Mutations in a nanobody designed against a bacterial OsmC family protein

Target, the OsmC family protein: MHQIVVKYEGDLRTRARHLQSGNEIVTDAPIDNHGKGEAFSPTDLASAALASCILTIMGIVGERGGMELKGTRAEVTKDMSPNPRRISSIHVKIYFKIKSR

Starting nanobody, numbered sequentially rather than by an antibody scheme: QVQLVESGGGLVQAGGSLRLSCAASGRTDNVLLIGWFRQAPGKEREFVAAIVLENDDTYYADSVKGRFTISRDNAKNTVYLQMNSLKPEDTAVYYCAALELRVDPSLVVRARLYWGQGTQVTVSS

In silico complex, binder last:
Amino acid sequence: MHQIVVKYEGDLRTRARHLQSGNEIVTDAPIDNHGKGEAFSPTDLASAALASCILTIMGIVGERGGMELKGTRAEVTKDMSPNPRRISSIHVKIYFKIKSR
Amino acid sequence: QVQLVESGGGLVQAGGSLRLSCAASGRTDNVLLIGWFRQAPGKEREFVAAIVLENDDTYYADSVKGRFTISRDNAKNTVYLQMNSLKPEDTAVYYCAALELRVDPSLVVRARLYWGQGTQVTVSS
Repeated sequence: MHQIVVKYEGDLRTRARHLQSGNEIVTDAPIDNHGKGEAFSPTDLASAALASCILTIMGIVGERGGMELKGTRAEVTKDMSPNPRRISSIHVKIYFKIKSR
Repeated sequence: QVQLVESGGGLVQAGGSLRLSCAASGRTDNVLLIGWFRQAPGKEREFVAAIVLENDDTYYADSVKGRFTISRDNAKNTVYLQMNSLKPEDTAVYYCAALELRVDPSLVVRARLYWGQGTQVTVSS
């Protein structure tokens, strides 16, 4: 059972805390949306979360099938559209590393 | 739904060669890679080789590097395993598998391995 608390800290920054683990994630609006670009933007975080889900689920399925995927990485690019400002697409390019388990 | 059919297995003398084929059909547009796995009696299934469909990058288990080559024919949606310098320890049922990844609009990520029925490879000394 997991619970996350997200607090707006002002200056277009948020702090999310995963209560069970104590880990935190900080967001900052990007420079092109009035932020300072000093952390993940909220849409960067959403895009990274998709890539993390992909890698995690591939790890579960692939390793049960007999592949070791440690070292596999993803490069992520988001496309933004205006009116309203939104993520229009997320591109995930996977660089596999595969060997026998 | 992905269907995989292997062929090309058989009996061969040590040092010989075989070429396995894996024909893929059905909805293959979300398949990221196709690979070969093998299982010898009393052992767990192990990875042999894979090819990434986007760019044809290849990966091999250490035990087969330099002896086996994975390739594919884009026009026929078929993946091949060329097995050279075969050894008795290569004896196994060889399975083709396809790794499918789907991301729907709600950001639900699903992965699945589809498996063929297998083809027997027996290497005699």

All structures and effects described here come from a structure prediction model, and real binding may differ.

1. Q: What happens when the starting nanobody, the first parent sequence, receives L33R in CDR1 and A50F in CDR2? A: The mutant is predicted to bind more weakly and is set aside. In the parent, L33 rests against target F96 and A50 grazes target I98, but the mutant cannot be placed reliably on the target. A charge beside these nonpolar residues may be unwelcome, or the new ring may lack room.

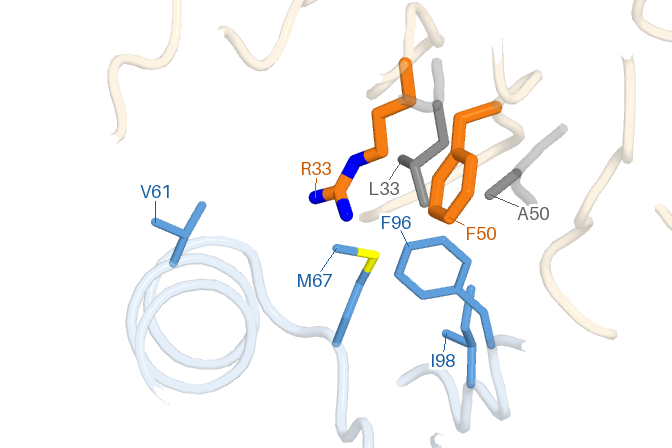
L33R and A50F near target V61, M67, F96 and I98, with old side chains in gray, new ones in orange and target residues in blue. Each close-up shows one of several predicted models, with close polar atoms joined by dashes; the text follows the consensus of the predictions, so the two can differ.

2. Q: How do three CDR3 mutations, L99S, L101W and A111L, affect the design? A: Together they are predicted to be very harmful, and the parent stays. Its L99 meets target M58, L101 meets I54, and A111 meets I57 and V61, all on a target helix. The mutant has no dependable binding position. Losing one hydrophobic side chain while enlarging two others could spoil the fit, though no single mutation can be blamed.

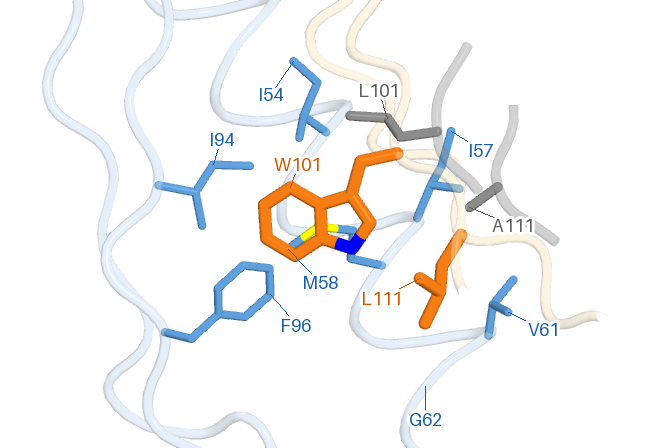
A111L and L101W laid onto the parent's pose, near target I54, I57, M58 and V61.

3. Q: What does L101F do on its own in CDR3? A: It is predicted to weaken binding, so leucine stays. Whereas L101 touches target I54, the phenylalanine reaches I54, I57 and M58. Meanwhile, nanobody A111 loses contact with target I57. The rigid ring may gain its reach by disturbing the fit of the rest of the loop.

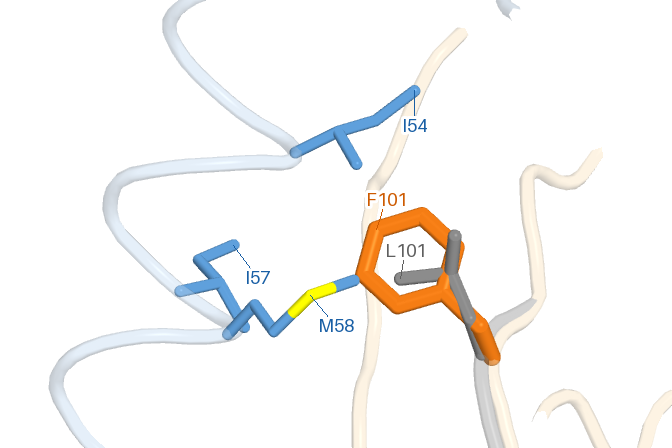
L101F beside target I54, I57 and M58.

4. Q: What follows from pairing L32K in CDR1 with L107I in CDR3? A: Much weaker binding is predicted, and neither mutation is kept. The parent's L32 lies against target F96, while L107 has no consistent partner. The mutant's placement is too uncertain to describe new contacts. A charged lysine in place of a hydrophobic contact is the likelier cause, but L107I could also affect the loop's shape.

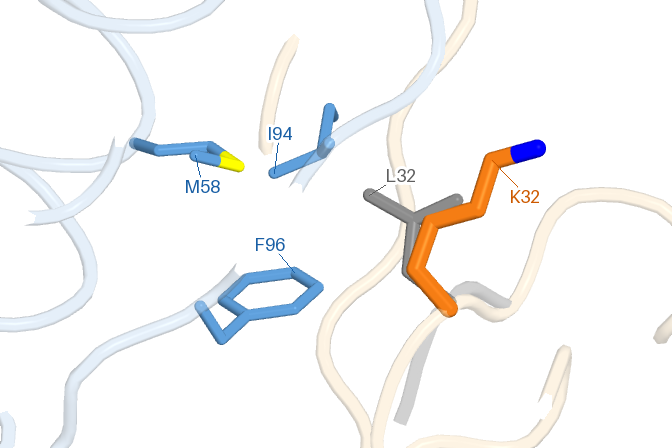
L32K near target M58, I94 and F96.

5. Q: How does the nanobody fare with L33Q in CDR1 alongside L101F in CDR3? A: This mutant is predicted to bind far more weakly and is dropped. The parent's leucines contact target F96 and I54, respectively, whereas the mutant settles into no clear arrangement. Because L101F alone costs less, L33Q appears to add harm, perhaps by putting a polar amide against the target's nonpolar F96 ring.

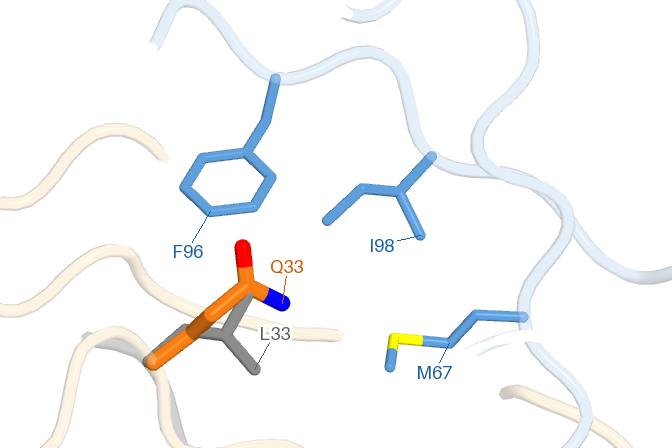
L33Q laid onto the parent's pose, near target M67, F96 and I98.

6. Q: What is the effect of L33V in CDR1 with L113M in CDR3? A: The pair is predicted to be helpful, and this mutant becomes the parent sequence. V33 retains target F96 and adds I98, while M113 retains target V61 and adds M67. Nanobody L101 also gains target M58, and Y59 trades side-chain contact with target F96 for K97. Nanobody F47 loses its backbone hydrogen bond to target S100. Broader hydrophobic contact may outweigh that loss, though the two mutations' shares are unknown.

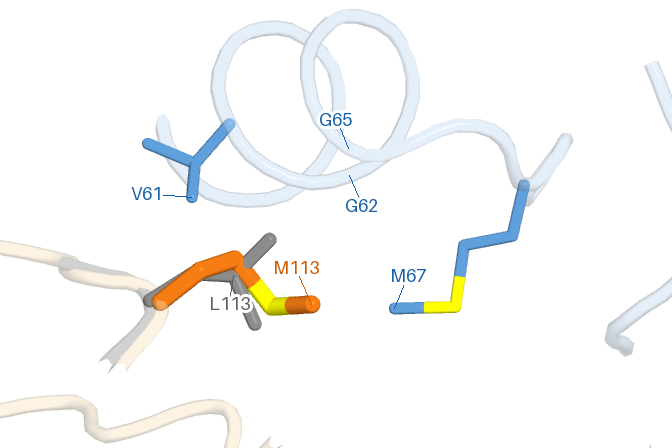
L113M near target V61, G62, G65 and M67.

7. Q: What comes of A50Y in CDR2 combined with L99P in CDR3? A: The combination is predicted to be very harmful and is discarded. In the parent, A50 just reaches target I98, and L99 brushes target M58, V61, M67 and F96. No trustworthy complex emerges for the mutant. Tyrosine may crowd position 50, as phenylalanine may in mutant 1, and proline may distort the backbone at the base of CDR3.

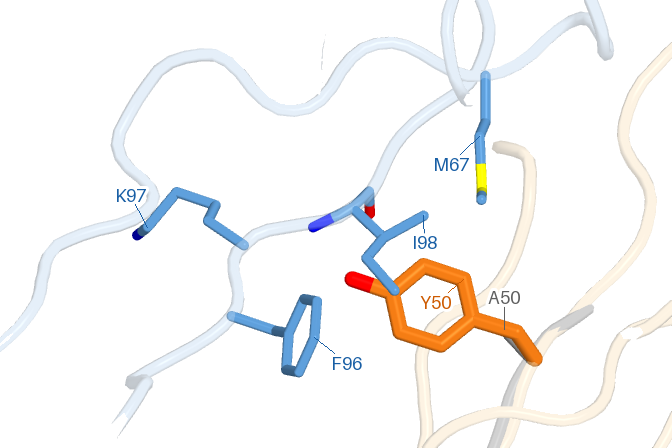
A50Y laid onto the parent's pose, near target M67, F96, K97 and I98.

8. Q: How does the design respond to L32R in CDR1 plus V109I and R112Y in CDR3? A: It is predicted to bind much more weakly, leaving the parent unchanged. The parent's L32 contacts target F96, V109 sits against C53, I54 and I57, and R112 skims V61. The mutant's position is unresolved. As in mutant 4, a positive charge replaces the leucine beside target F96, which is suggestive, although neither mutant isolates it.

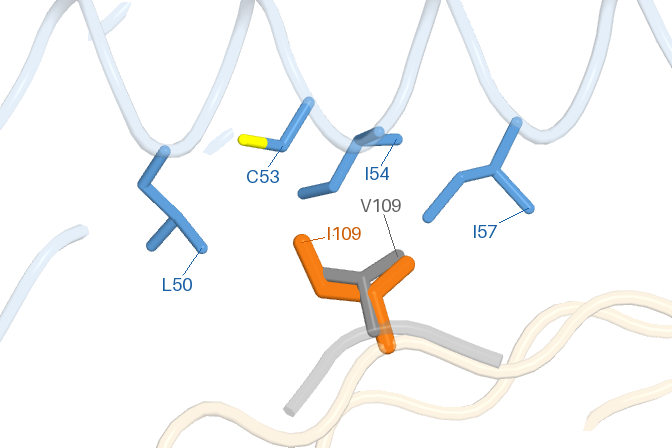
V109I near target L50, C53, I54 and I57.

9. Q: What does the single CDR3 mutation P105S do? A: The mutant is predicted to bind more tightly and takes over as the parent sequence. Neither proline nor serine makes lasting contact with the target here, so contacts do not explain the gain. Serine permits more backbone conformations and might let the loop settle more comfortably.

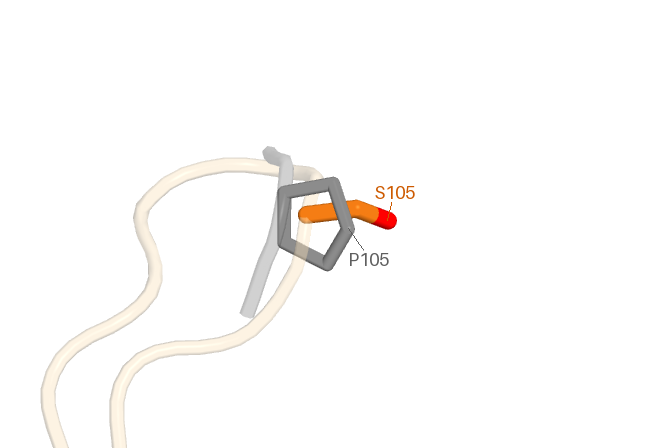
P105S, with no target residue close enough to be drawn.

10. Q: What happens with L32M in CDR1? A: It is predicted to be harmless but brings no clear gain, so L32 stays. Both side chains lie against target F96. Methionine is nonpolar and close to leucine in size, which probably lets it do the same job.

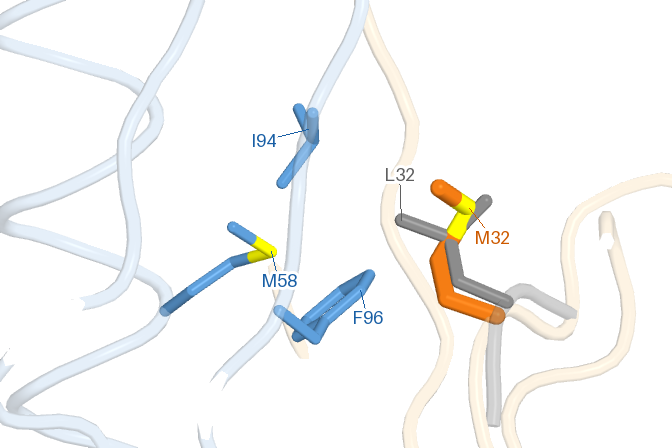
L32M near target M58, I94 and F96.

11. Q: How does Y59M in CDR2 change the picture? A: Weaker binding is predicted, and tyrosine is retained. Y59 donates a hydrogen bond to the backbone of target F96 and touches K97 and I98. Methionine touches all three but lacks that bond. Nanobody F47 regains its hydrogen bond to target S100 but loses M67, and nanobody V33 and A50 both lose target I98. A flexible chain may support this patch less well than a flat ring.

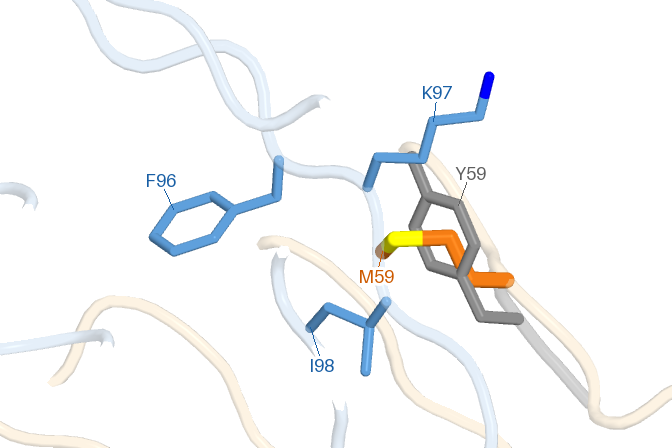
Y59M beside target F96, K97 and I98.

12. Q: What is the result of L99V in CDR3? A: This mutation is predicted to be harmful and is not kept. L99 lightly touches target M58, V61, M67 and F96, while valine makes firm contact with M58 alone. Nanobody F37 and M113 gain target G65, and A50 loses target I98. The shorter side chain may be unable to span the space between the target's helix and F96.

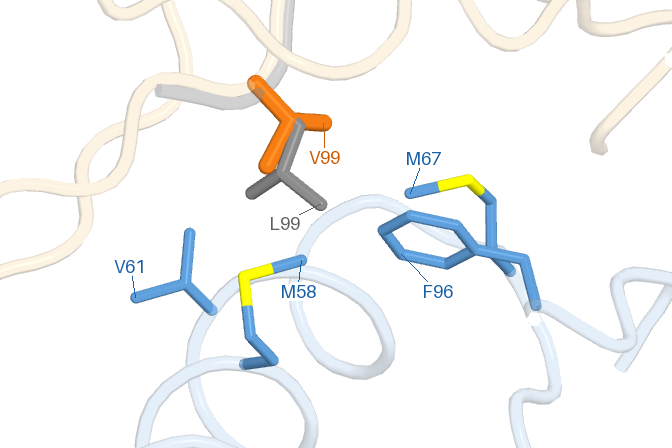
L99V near target M58, V61, M67 and F96.

13. Q: What happens when Y59V in CDR2 joins L101M and V109A in CDR3? A: The mutant is predicted to bind far more weakly, so the parent stands. V59 keeps only target I98, losing K97 and the hydrogen bond to F96. M101 preserves contact with target I54 and M58, while A109 keeps C53 and I54 but loses I57. Nanobody L99 firms up against target M58, and A50 loses target I98. Shrinking side chains on two separate patches plausibly accounts for the drop.

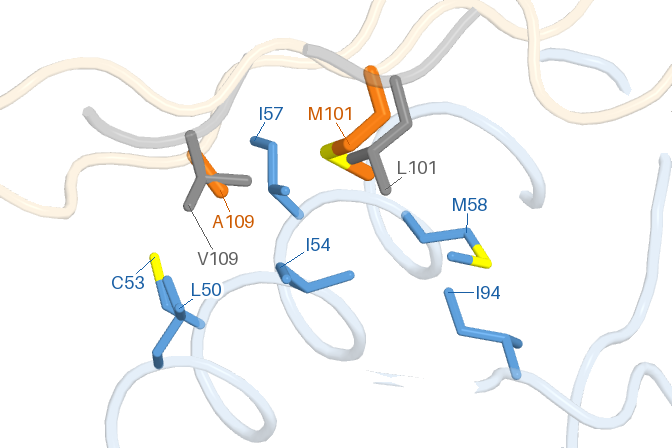
V109A and L101M near target C53, I54, I57 and M58.

14. Q: How does V52E in CDR2 fare? A: It is predicted to weaken binding, and valine remains. Both residues contact target F96. Nanobody Y59 shifts from target K97 toward F96, and A50 loses target I98. The glutamate gains no charged partner, so the likely cost is shielding its carboxylate from water against a nonpolar ring.

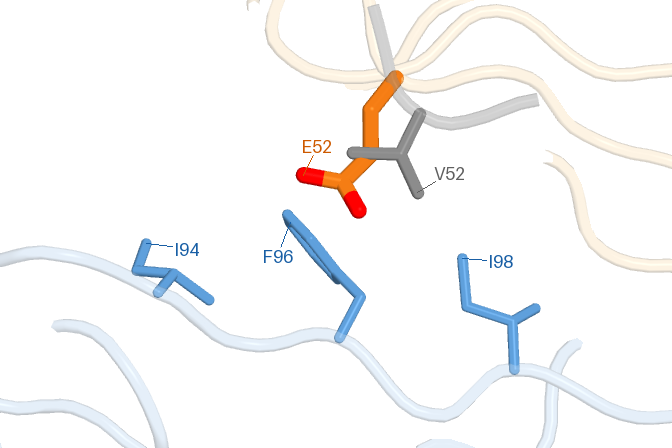
V52E near target I94, F96 and I98.

15. Q: What do V33T in CDR1 and V109I in CDR3 do together? A: They are predicted to be harmful, and both are left behind. T33 keeps target F96 but loses I98, while I109 adds target L50 to C53, I54 and I57. Nanobody A50 loses target I98, Y59 gains target F96, and F47 recovers its hydrogen bond to target S100. Threonine's hydroxyl may suit this hydrophobic patch poorly, or isoleucine may crowd the helix.

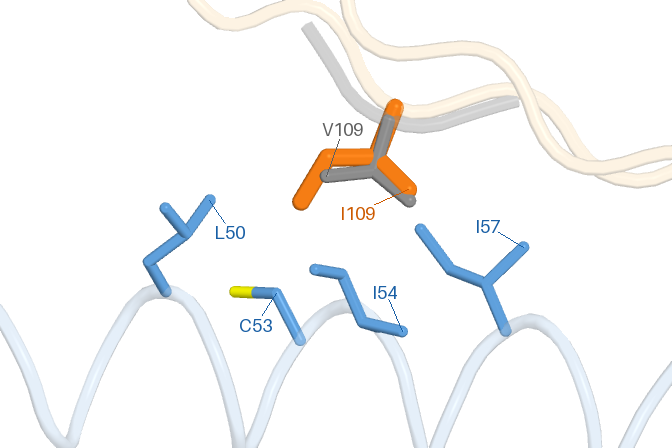
V109I beside target L50, C53, I54 and I57.

16. Q: What is the effect of V33L in CDR1, Y59W in CDR2 and L99F in CDR3? A: Tighter binding is predicted, making this mutant the parent sequence. F99 replaces leucine's glancing contacts with firm ones to target M58, V61, G62 and F96. W59 covers target F96, K97 and I98 without tyrosine's hydrogen bond. The restored L33 keeps target F96 and exchanges I98 for M67. Nanobody A50 loses target I98, and M113 loses target V61. The larger rings may fill the interface better, but the credit belongs to the trio.

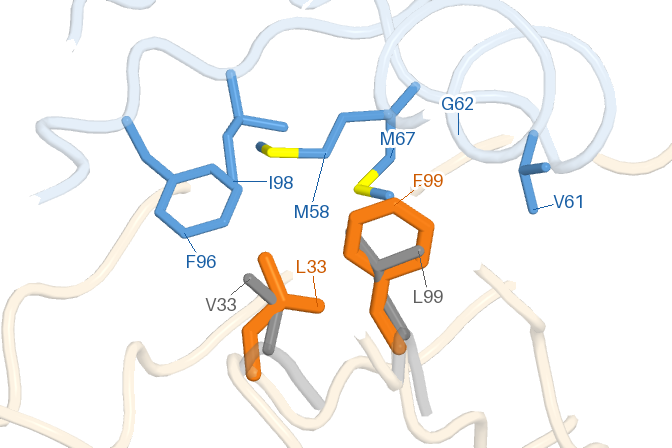
L99F and V33L near target M58, V61, G62, M67, F96 and I98.

17. Q: What does reversing a CDR3 charge with R112D do? A: It is predicted to be harmless, with binding about the same, and the parent keeps R112. Either residue only skims target V61, although nanobody L33 loses target M67 in the mutant. The sign of the charge seems to matter little at this edge of the interface.

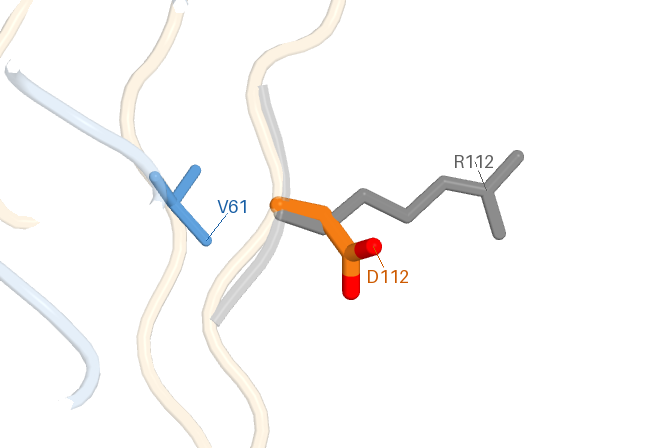
R112D near target V61.

18. Q: How does the design respond to F99I in CDR3? A: The mutant is predicted to bind more weakly, so phenylalanine stays. Isoleucine gives up target M58, V61, G62 and F96 and contacts only M67. Nanobody L33 and M113 both lose target M67, while M113 gains G65. Together with L99V, this suggests that position 99 needs reach as well as hydrophobicity, and that branching close to the backbone fits poorly.

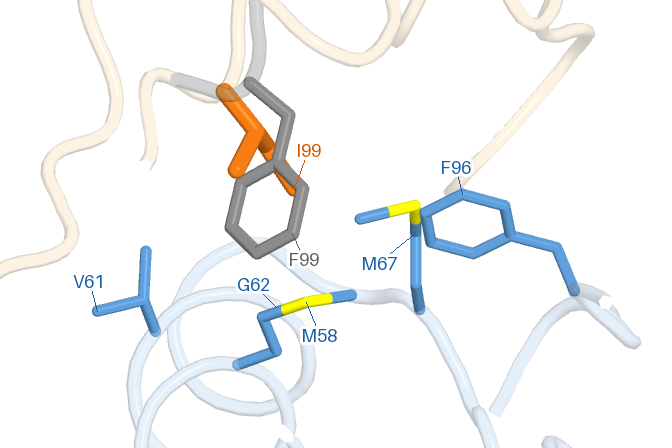
F99I near target M58, V61, G62, M67 and F96.

19. Q: What follows from V103I and L107E in CDR3? A: The pair is predicted to be harmful and is not adopted. I103 keeps valine's contact with target I54 and adds L50, while E107 loses leucine's faint contact with L50. Nanobody L33 loses target M67, and L101 loses target M58. Either the extra bulk or the new charge could unsettle the loop.

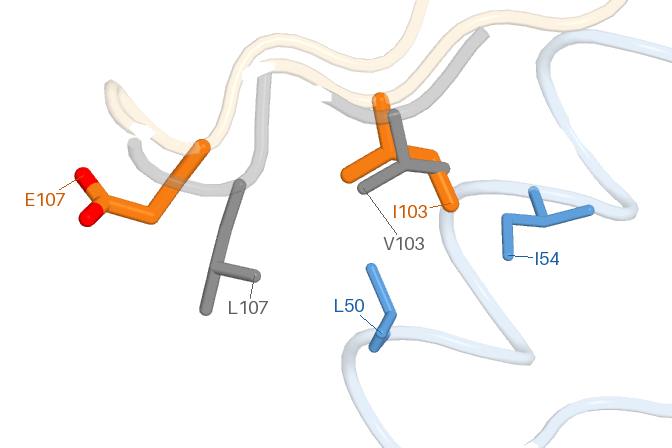
V103I and L107E near target L50 and I54.

The best design is mutant 16, which differs from the start by Y59W, L99F, P105S and L113M. It is predicted to bind much more tightly than the starting nanobody, with moderate confidence in the modelled interface.

Final nanobody: QVQLVESGGGLVQAGGSLRLSCAASGRTDNVLLIGWFRQAPGKEREFVAAIVLENDDTWYADSVKGRFTISRDNAKNTVYLQMNSLKPEDTAVYYCAAFELRVDSSLVVRARMYWGQGTQVTVSS

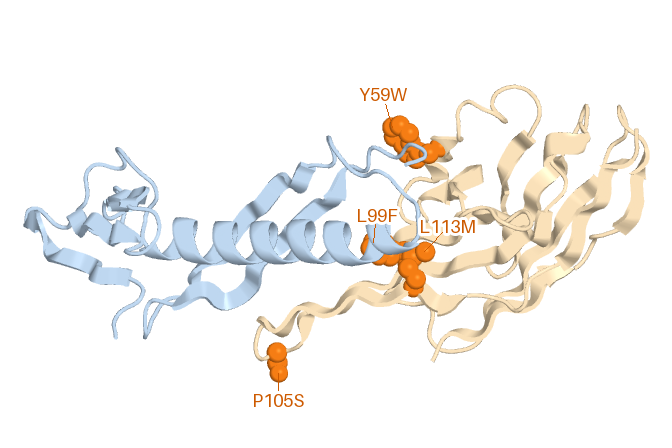
The whole final complex, with the target in pale blue, the nanobody in pale orange and side chains that differ from the start as orange spheres.

The predictions favor a largely hydrophobic binder that covers two neighboring target patches. On the helix from target C53 to V61, they favor the modest aliphatic side chains of nanobody L101, V103, V109 and A111. Around target F96 and I98, they favor leucine or methionine at nanobody position 32, leucine or valine at 33, valine at 52 and a large aromatic residue at 59. Nanobody F99 bridges the patches, with M113 nearby against target M67. Framework residues F37, F47 and W115 complete the interface along target G65 to M67 and I98 to S100. Away from direct contact, serine is favored over proline at nanobody position 105.

The predictions argue against charged or polar side chains facing target F96, shorter or beta-branched residues at nanobody position 99, and phenylalanine at 101. Large rings at nanobody position 50 and isoleucine at 109 also look risky, though they appear only in combinations. An added contact or hydrogen bond does not by itself signal a predicted gain, since several mutants acquire one while the fit elsewhere suffers.